Side-chain substitutions in a nanobody directed at Factor B

The target is mitochondrial ATP synthase subunit s (Factor B) from Polyphaga, possibly a single domain of it: MLLTRLSHLQRPLIPHTRTLFHWLNIVFNRVDDERRKQVGPDRSCAEWLLRNGAHVKWEHCNEFLTDYNKLPSDRIRLHIVEVNASEASIMHYGFDHFVGCEHIRKIIFHKCYYLENEALKGLSVLKNSLLYLQITECLNITEPGLSHLNALNNLKELILADLPYVKEREKIVDKLQHGLPHCTIQFH

The starting binder is a nanobody of 126 residues: QVQLVESGGGLVQPGGSLRLSCAASGFSSSTWRRLRLGWFRQAPGQGLEAVAAILVDSGETYYADSVKGRFTISRDNSKNTLYLQMNSLRAEDTAVYYCAADNHIGLWDDEDSAYWGQGTLVTVSS

In silico complex, binder last:
Amino acid sequence: MLLTRLSHLQRPLIPHTRTLFHWLNIVFNRVDDERRKQVGPDRSCAEWLLRNGAHVKWEHCNEFLTDYNKLPSDRIRLHIVEVNASEASIMHYGFDHFVGCEHIRKIIFHKCYYLENEALKGLSVLKNSLLYLQITECLNITEPGLSHLNALNNLKELILADLPYVKEREKIVDKLQHGLPHCTIQFH
Amino acid sequence: QVQLVESGGGLVQPGGSLRLSCAASGFSSSTWRRLRLGWFRQAPGQGLEAVAAILVDSGETYYADSVKGRFTISRDNSKNTLYLQMNSLRAEDTAVYYCAADNHIGLWDDEDSAYWGQGTLVTVSS
């Protein structure tokens, strides 16, 4: 009976538990192509976002939908306009869900610890609609990741903060400002 | 302050059933909803194996191929409790079963990213 506590404190032959949960997170981020065909891109994307802890706002709605179990009938077609992914377990593997979502104008990434540089490359599919982007306390983002944001030609506001592995803030802000001359860029 | 406590293990004959419970404490209700919970097992002389997992908020589940159709993971949000219903048990299901929780706040912090219970022994033997 006491071996249980010792085995928890002593995991000499057990693989890294972070790797096991990481693999499961990949599973829950993957696109389900049959579901996407059935319900369309906006609904499929909302399902992905909500099951991974993100919140969505529908066009013509004032409130964020925060509870996966309160999704409306999947026969109702709604358009996502805002995403709040604060503390969400989303990964770049899921960003193909954004393909076909033509109305998303605002995304907040705050404390998205699974978000890596490749995910920011994937945002280019939203270049025609995305106006506001916040990336704060996303601890796996570095300058190469941020440089992908130059593809977001319509971006009007970019908020960056608490990115400890971005070492040359002024250099990356200058590069982004050059590529996005009409965007207000703040790096706090 | 976070604590996971497994119960329900024991000796059972092949073909039998057991229900494991994992009582969680120290999580706020909002943190609980964002958890990913799982059952893991380690047979003698073998590595740790993922058995089943559930996303608390959506209720979406994963099962290892070796247990699909026989095991059911579930949770009770009002009791902050994770369950594993194990049916049609086989000798190869003999293992120490652990529940684990991942609130992803500490996933970038190496060894402290997940919470684990103490384990409960399941023995399937005639």

Residues are numbered sequentially along each chain, without an antibody numbering scheme. All structures and binding outcomes described here are computed predictions, and none has been measured.

The site centers on a helical stretch of the target that presents the nonpolar L20, F21, W23, L24 and F28, together with the polar N25. In the starting design, binder framework residues F40 and L48 cover one end of this stretch, and R36 of CDR1 hydrogen-bonds to target N25. CDR2 runs from the helix to target R51, Y68 and N69, while CDR3 lies against target F21, Y113, Y114 and L139. Each trial alters the running best, initially the starting design, and is compared with it.

1. H104W, in CDR3, underperforms in silico. The histidine only grazes target E87, Y113 and Y114, and with tryptophan the binder cannot be placed reliably. The larger ring may be hard to accommodate, but so uncertain a structure cannot establish the cause.

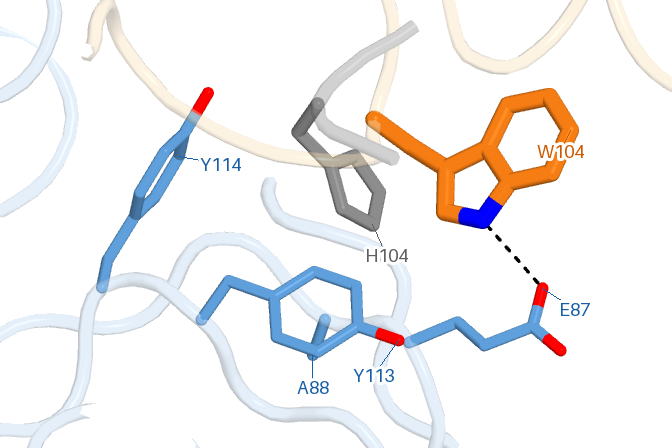
H104W beside target E87, Y113 and Y114, with the old side chain in gray, the new one in orange and target residues in blue. Throughout, dashed lines are the polar contacts of just the one model drawn; the text counts only contacts that most of the models share.

2. R36D, in CDR1, gives a predicted loss. The arginine rests against target N25 and hydrogen-bonds to it, whereas the variant has no dependable binding geometry. Aspartate is much shorter and opposite in charge, so it probably cannot maintain this link to the helix.

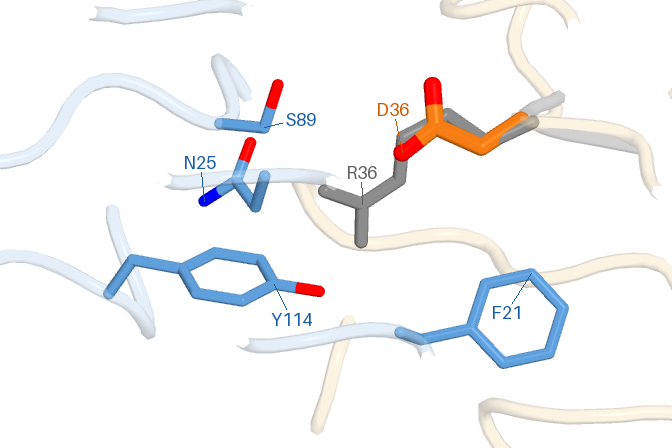
R36D laid onto the earlier design's pose, with target F21, N25, S89 and Y114.

3. With S58D in CDR2, the design underperforms in silico. The serine sits against target Y68, and no trustworthy complex emerges once it is replaced. A carboxylate is costly to strip of water and may be poorly suited to a position so close to an aromatic ring.

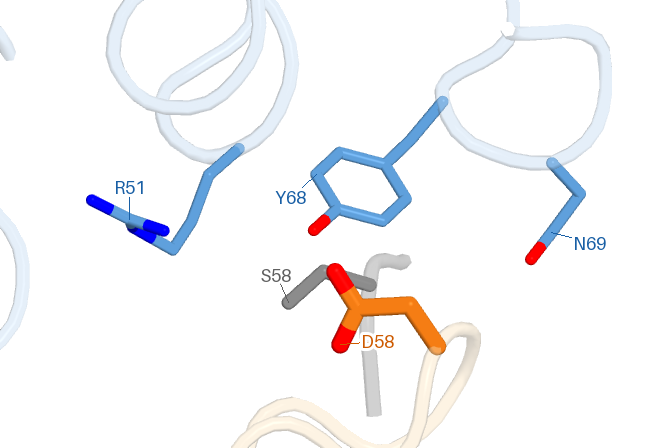
S58D with target R51, Y68 and N69.

4. The CDR3 substitution D102R brings a predicted loss, so the starting design remains the running best. The aspartate contacts target F21 and hydrogen-bonds to target Y114. Arginine leaves the binder's placement uncertain, perhaps because a long, positive side chain does not fit where a short, negative one sits.

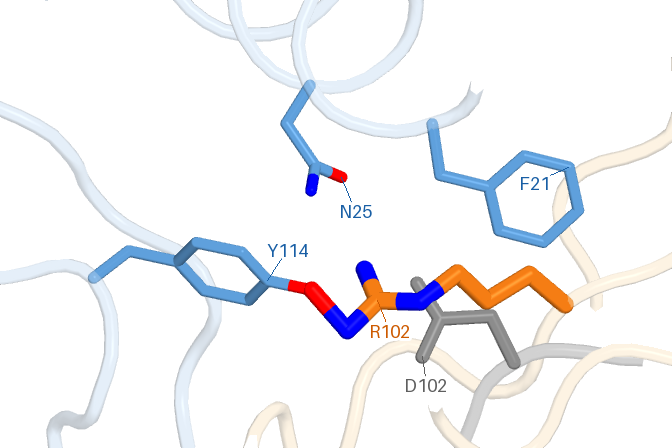
D102R with target F21, N25 and Y114.

5. E60S, in CDR2, produces a large predicted gain and becomes the running best. The glutamate lies along target R51 and forms a salt bridge with it. Serine instead meets target F28, and the binder shifts. The smaller side chain plausibly lets CDR2 settle against the nonpolar helix, which may be worth more than an ion pair that must compete with water.

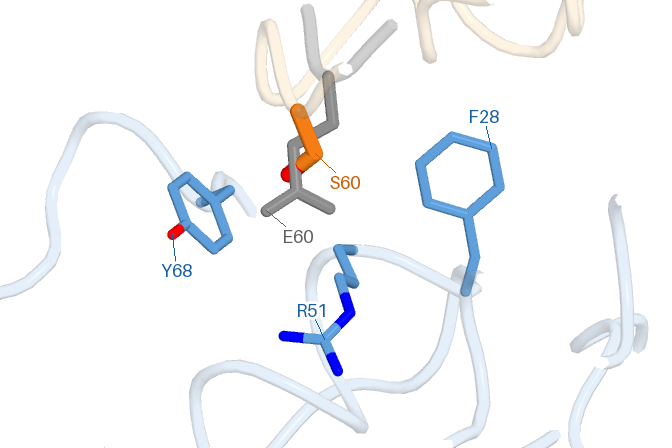
E60S with target F28, R51 and Y68.

6. W108P, in CDR3, outperforms the running best in silico and is carried forward. At this stage the tryptophan leans on target Y113 alone, while proline contacts both Y113 and Y114. Proline rings often pack well against aromatic faces, and the restricted backbone may also help hold the loop in place.

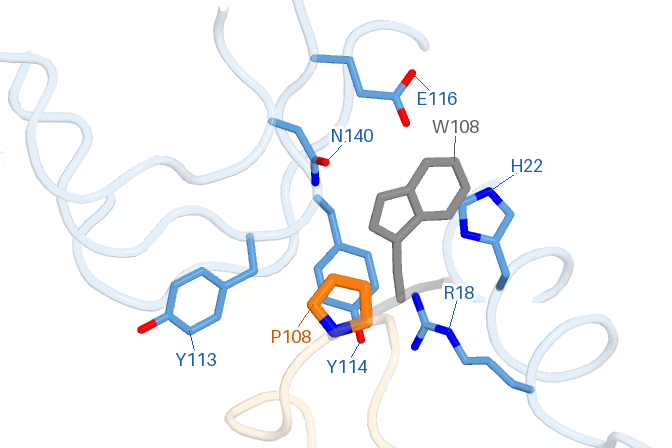
W108P with target R18, H22, Y113 and Y114.

7. A predicted loss follows D57I in CDR2. The aspartate lies near the like charge of target D67 and makes a backbone hydrogen bond to target N69. Isoleucine removes the repulsion and touches target R51, but the binder moves and the bond to N69 is absent. Relieving the charge is apparently not enough when the replacement is branched and nonpolar.

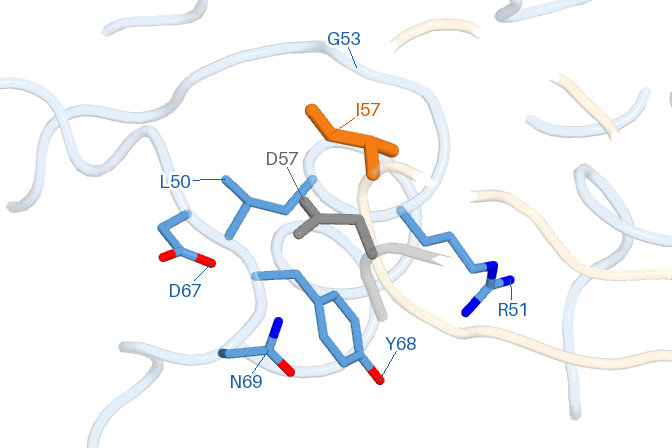
D57I with target R51, D67, Y68 and N69.

8. A101N, in CDR3, underperforms in silico. Both side chains merely brush target F21. The binder repositions, and its D102 gains hydrogen bonds to target N25 and Y114. These contacts do not explain the loss, but they show that added hydrogen bonds need not improve a prediction.

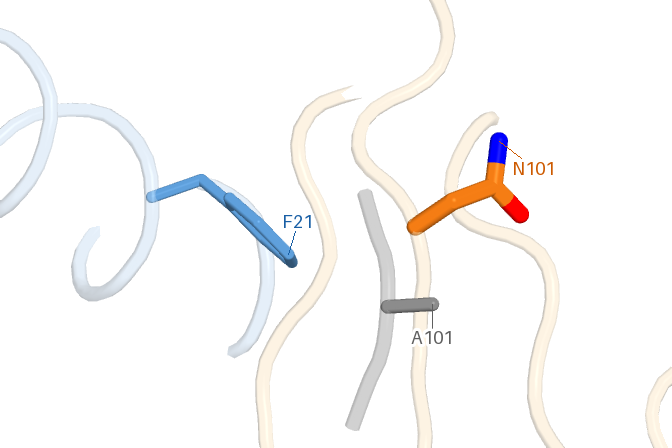
A101N with target F21.

9. P108E results in a predicted loss. Where the CDR3 proline rests on target Y113 and Y114, glutamate finds no lasting partner, and the binding geometry changes. A flexible, charged side chain probably prefers solvent to this aromatic surface.

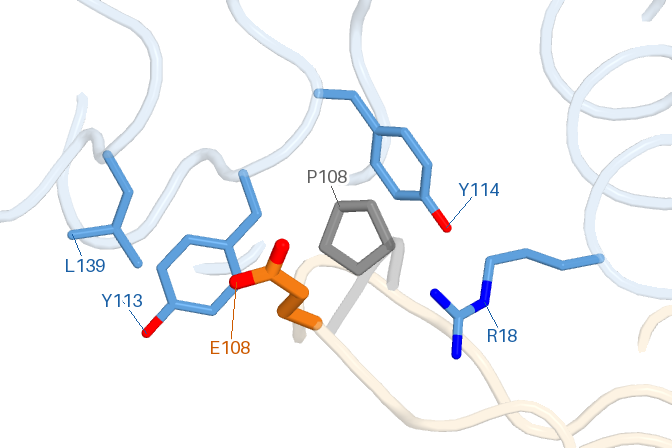
P108E with target R18, Y113, Y114 and L139.

10. H104N leaves the prediction essentially unchanged and is not retained. In the running best, this CDR3 histidine now hydrogen-bonds to target S89, and asparagine does the same. The amide seems an adequate stand-in for the imidazole. A new contact between binder Y98 and target P12 brings no evident benefit.

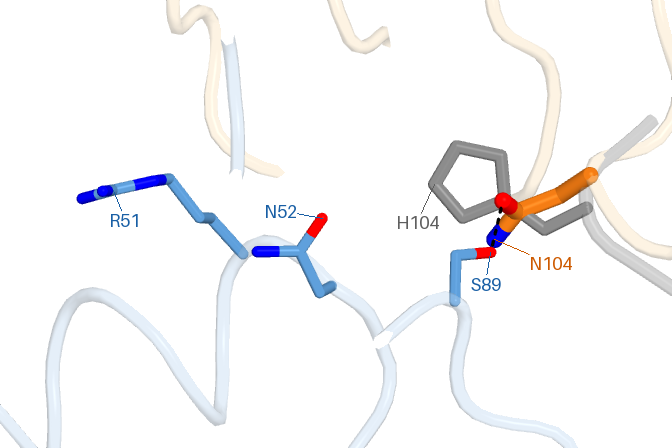
H104N with target R51, N52 and S89.

11. P108Y performs about as well as the running best in silico, and proline stays. Tyrosine keeps the contact with target Y114 and exchanges target Y113 for H22, while binder L48 picks up target I14. Proline and tyrosine both reach Y114, unlike tryptophan and glutamate, which suggests that this contact matters more here than a rigid backbone.

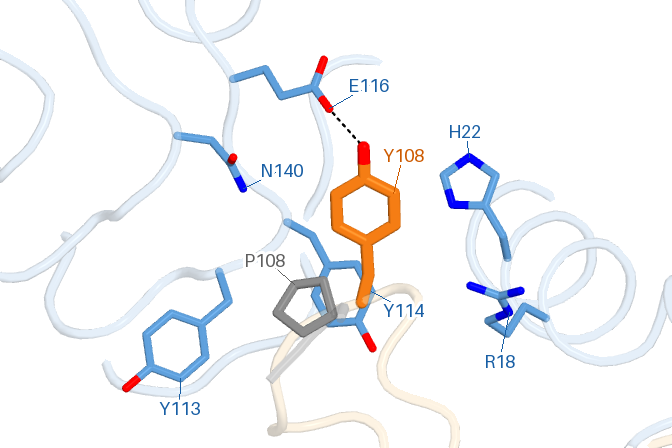
P108Y with target H22, Y113 and Y114.

12. D102P, in CDR3, causes a large predicted loss. Proline touches target F21 just as aspartate does, but the binder shifts. Its R36 gains hydrogen bonds to target N52 and S89, while its S60 leaves target F28. Proline may distort the loop enough to disturb packing as far away as CDR2.

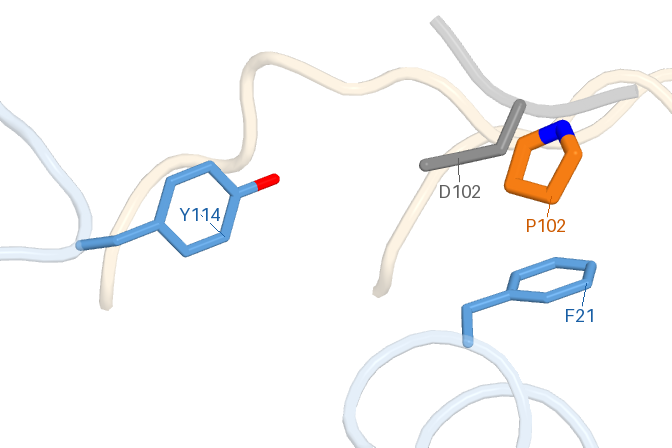
D102P with target F21 and Y114.

13. S58Q, in CDR2, underperforms in silico by a wide margin. Glutamine retains the serine's contacts with target R51 and Y68, yet the binder moves, bringing its Y98 onto target P12 and again parting its S60 from target F28. Taken with S58D, this suggests that position 58 has room only for a small side chain.

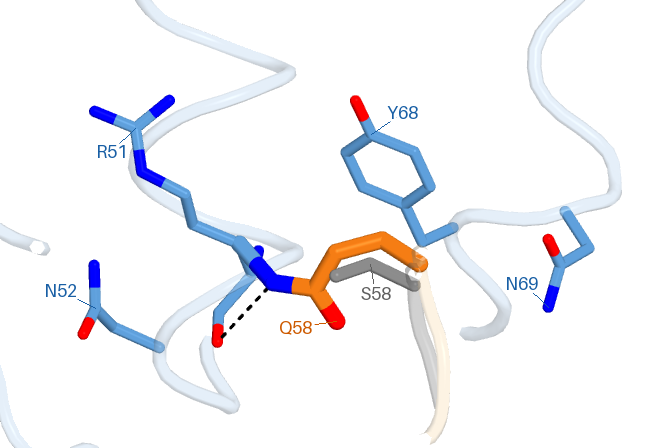
S58Q with target R51, N52, Y68 and N69.

14. Y62W, in CDR2, is roughly neutral in silico, so tyrosine is kept. The tyrosine spans target W23, L24, V27 and F28. Tryptophan, with the binder repositioned, covers all of these except L24. Either aromatic ring appears to serve this nonpolar face, with no advantage from the extra bulk.

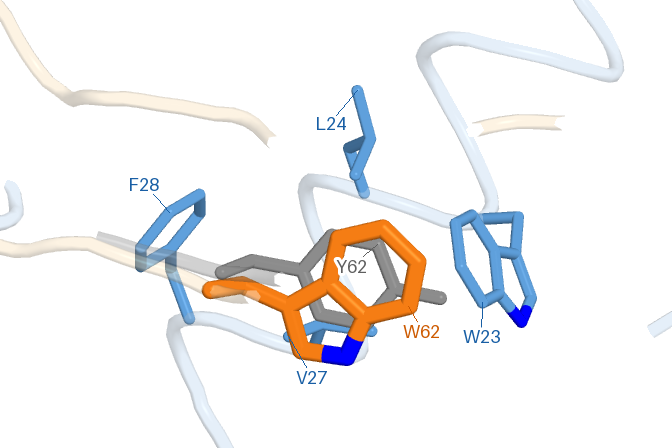
Y62W with target W23, L24, V27 and F28.

15. D57N, in CDR2, yields a predicted gain and joins the running best. Asparagine removes the negative charge near target D67 and preserves the backbone hydrogen bond to target N69. It also lies against target R51 and hydrogen-bonds to the backbone of target L50 and R51. As the binder adjusts, its H104 gains packing and a hydrogen bond with target N52. The contrast with isoleucine suggests that the amide's ability to donate hydrogen bonds matters along with its neutrality.

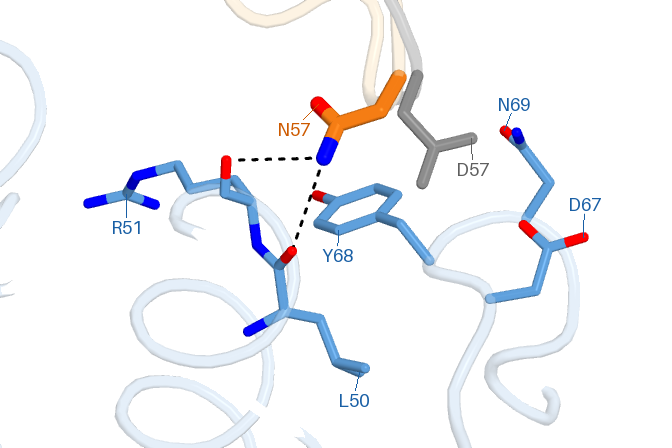
D57N with target L50, R51, D67 and N69.

16. D110I, in CDR3, leads to a predicted loss. The aspartate has no persistent target contact, and isoleucine only skims target R18. The binder nevertheless shifts: its R36 loses target L24, and its H104 and I105 lose a hydrogen bond and packing, respectively, with target N52. The effect is probably indirect, through the shape or solvation of the loop.

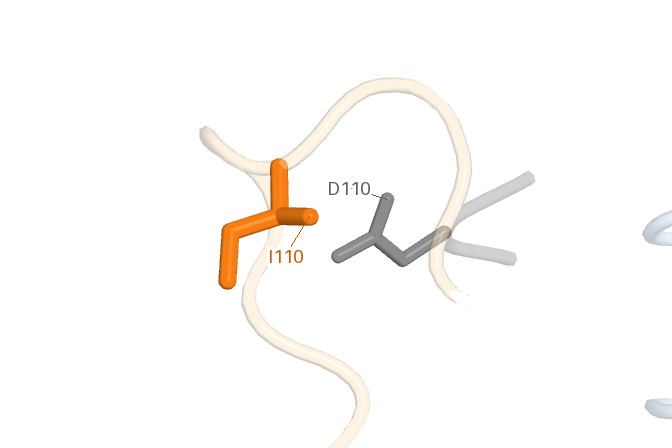
D110I with the old binder laid onto the new pose and no target residue near enough to be drawn.

17. Together, the CDR3 substitutions H104R and A114E outperform the running best in silico, and both are carried forward. Arginine keeps the histidine's hydrogen bond to the backbone of target R51 but gives up its contacts with target N52 and S89. Glutamate, like alanine, rests on target F21. In the shifted complex, binder R34 hydrogen-bonds to the backbone of target E87, and binder I105 moves from target N52 to Y113, which binder P108 releases. The gain may lie in this rearrangement, and neither substitution can be credited alone.

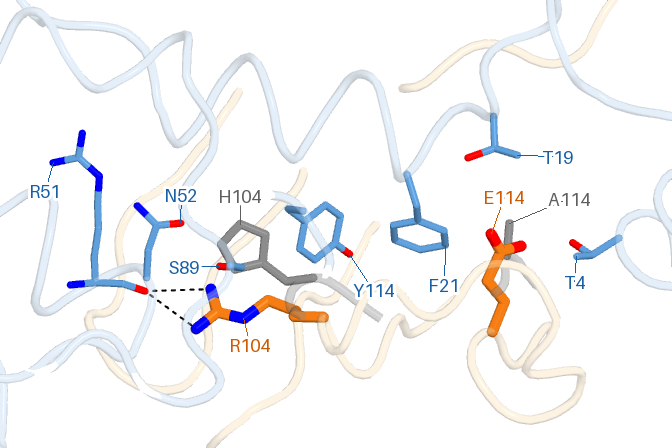
H104R and A114E with target F21, R51, N52 and S89.

18. R104K, in CDR3, gives a predicted loss, and arginine stays. Lysine lacks the hydrogen bond to the backbone of target R51 and makes only glancing contact with target R51, N52, S89 and Y114. The binder moves, losing the links from its R34 to target E87 and from its I105 to target Y113. Positive charge alone seems insufficient, and the reach and hydrogen-bonding geometry of arginine probably matter.

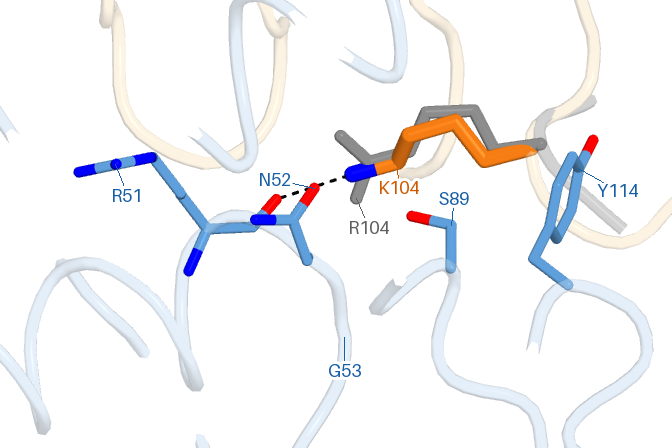
R104K with target R51, N52, S89 and Y114.

The best design overall carries D57N, E60S, H104R, W108P and A114E. It shows a large predicted gain over the start, and its interface is modelled with confidence.

Its sequence is: QVQLVESGGGLVQPGGSLRLSCAASGFSSSTWRRLRLGWFRQAPGQGLEAVAAILVNSGSTYYADSVKGRFTISRDNSKNTLYLQMNSLRAEDTAVYYCAADNRIGLPDDEDSEYWGQGTLVTVSS

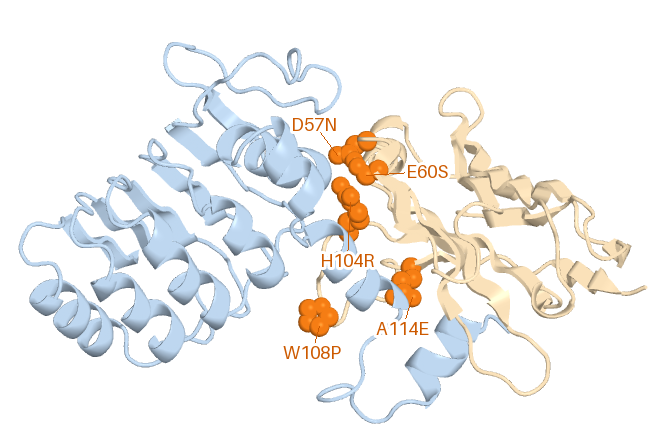
The whole final complex, with the target in pale blue, the binder in pale orange and the side chains that differ from the start as orange spheres.

The predictions favor a binder that closely covers the target's nonpolar helix from L20 to F28. Binder F40, L48, A53, L55, A100 and W116 supply much of that cover, although these positions are not varied here. Binder position 62 accepts either tyrosine or tryptophan. Serine is preferred at both 58 and 60, probably because small side chains let CDR2 approach the helix, and both large predicted losses coincide with the separation of binder S60 from target F28.

Around this core, the predictions favor well-placed hydrogen-bond donors: binder R36 for target N25, binder N57 for the backbone of target L50 and R51, and binder R104, in the company of E114, for the backbone of target R51. Aspartate is the best residue tried at binder position 102, beside target F21. Proline or tyrosine suits binder position 108, although in the final complex it is binder I105 and L107 that cover target Y113.

The predictions disfavor charge reversal at binder positions 36 and 102, proline at 102, larger side chains at 58, isoleucine at 57 or 110, asparagine at 101, tryptophan or lysine at 104, and glutamate at 60 or 108. On this target, an individual salt bridge or hydrogen bond appears to count for less than how well the whole binder is seated.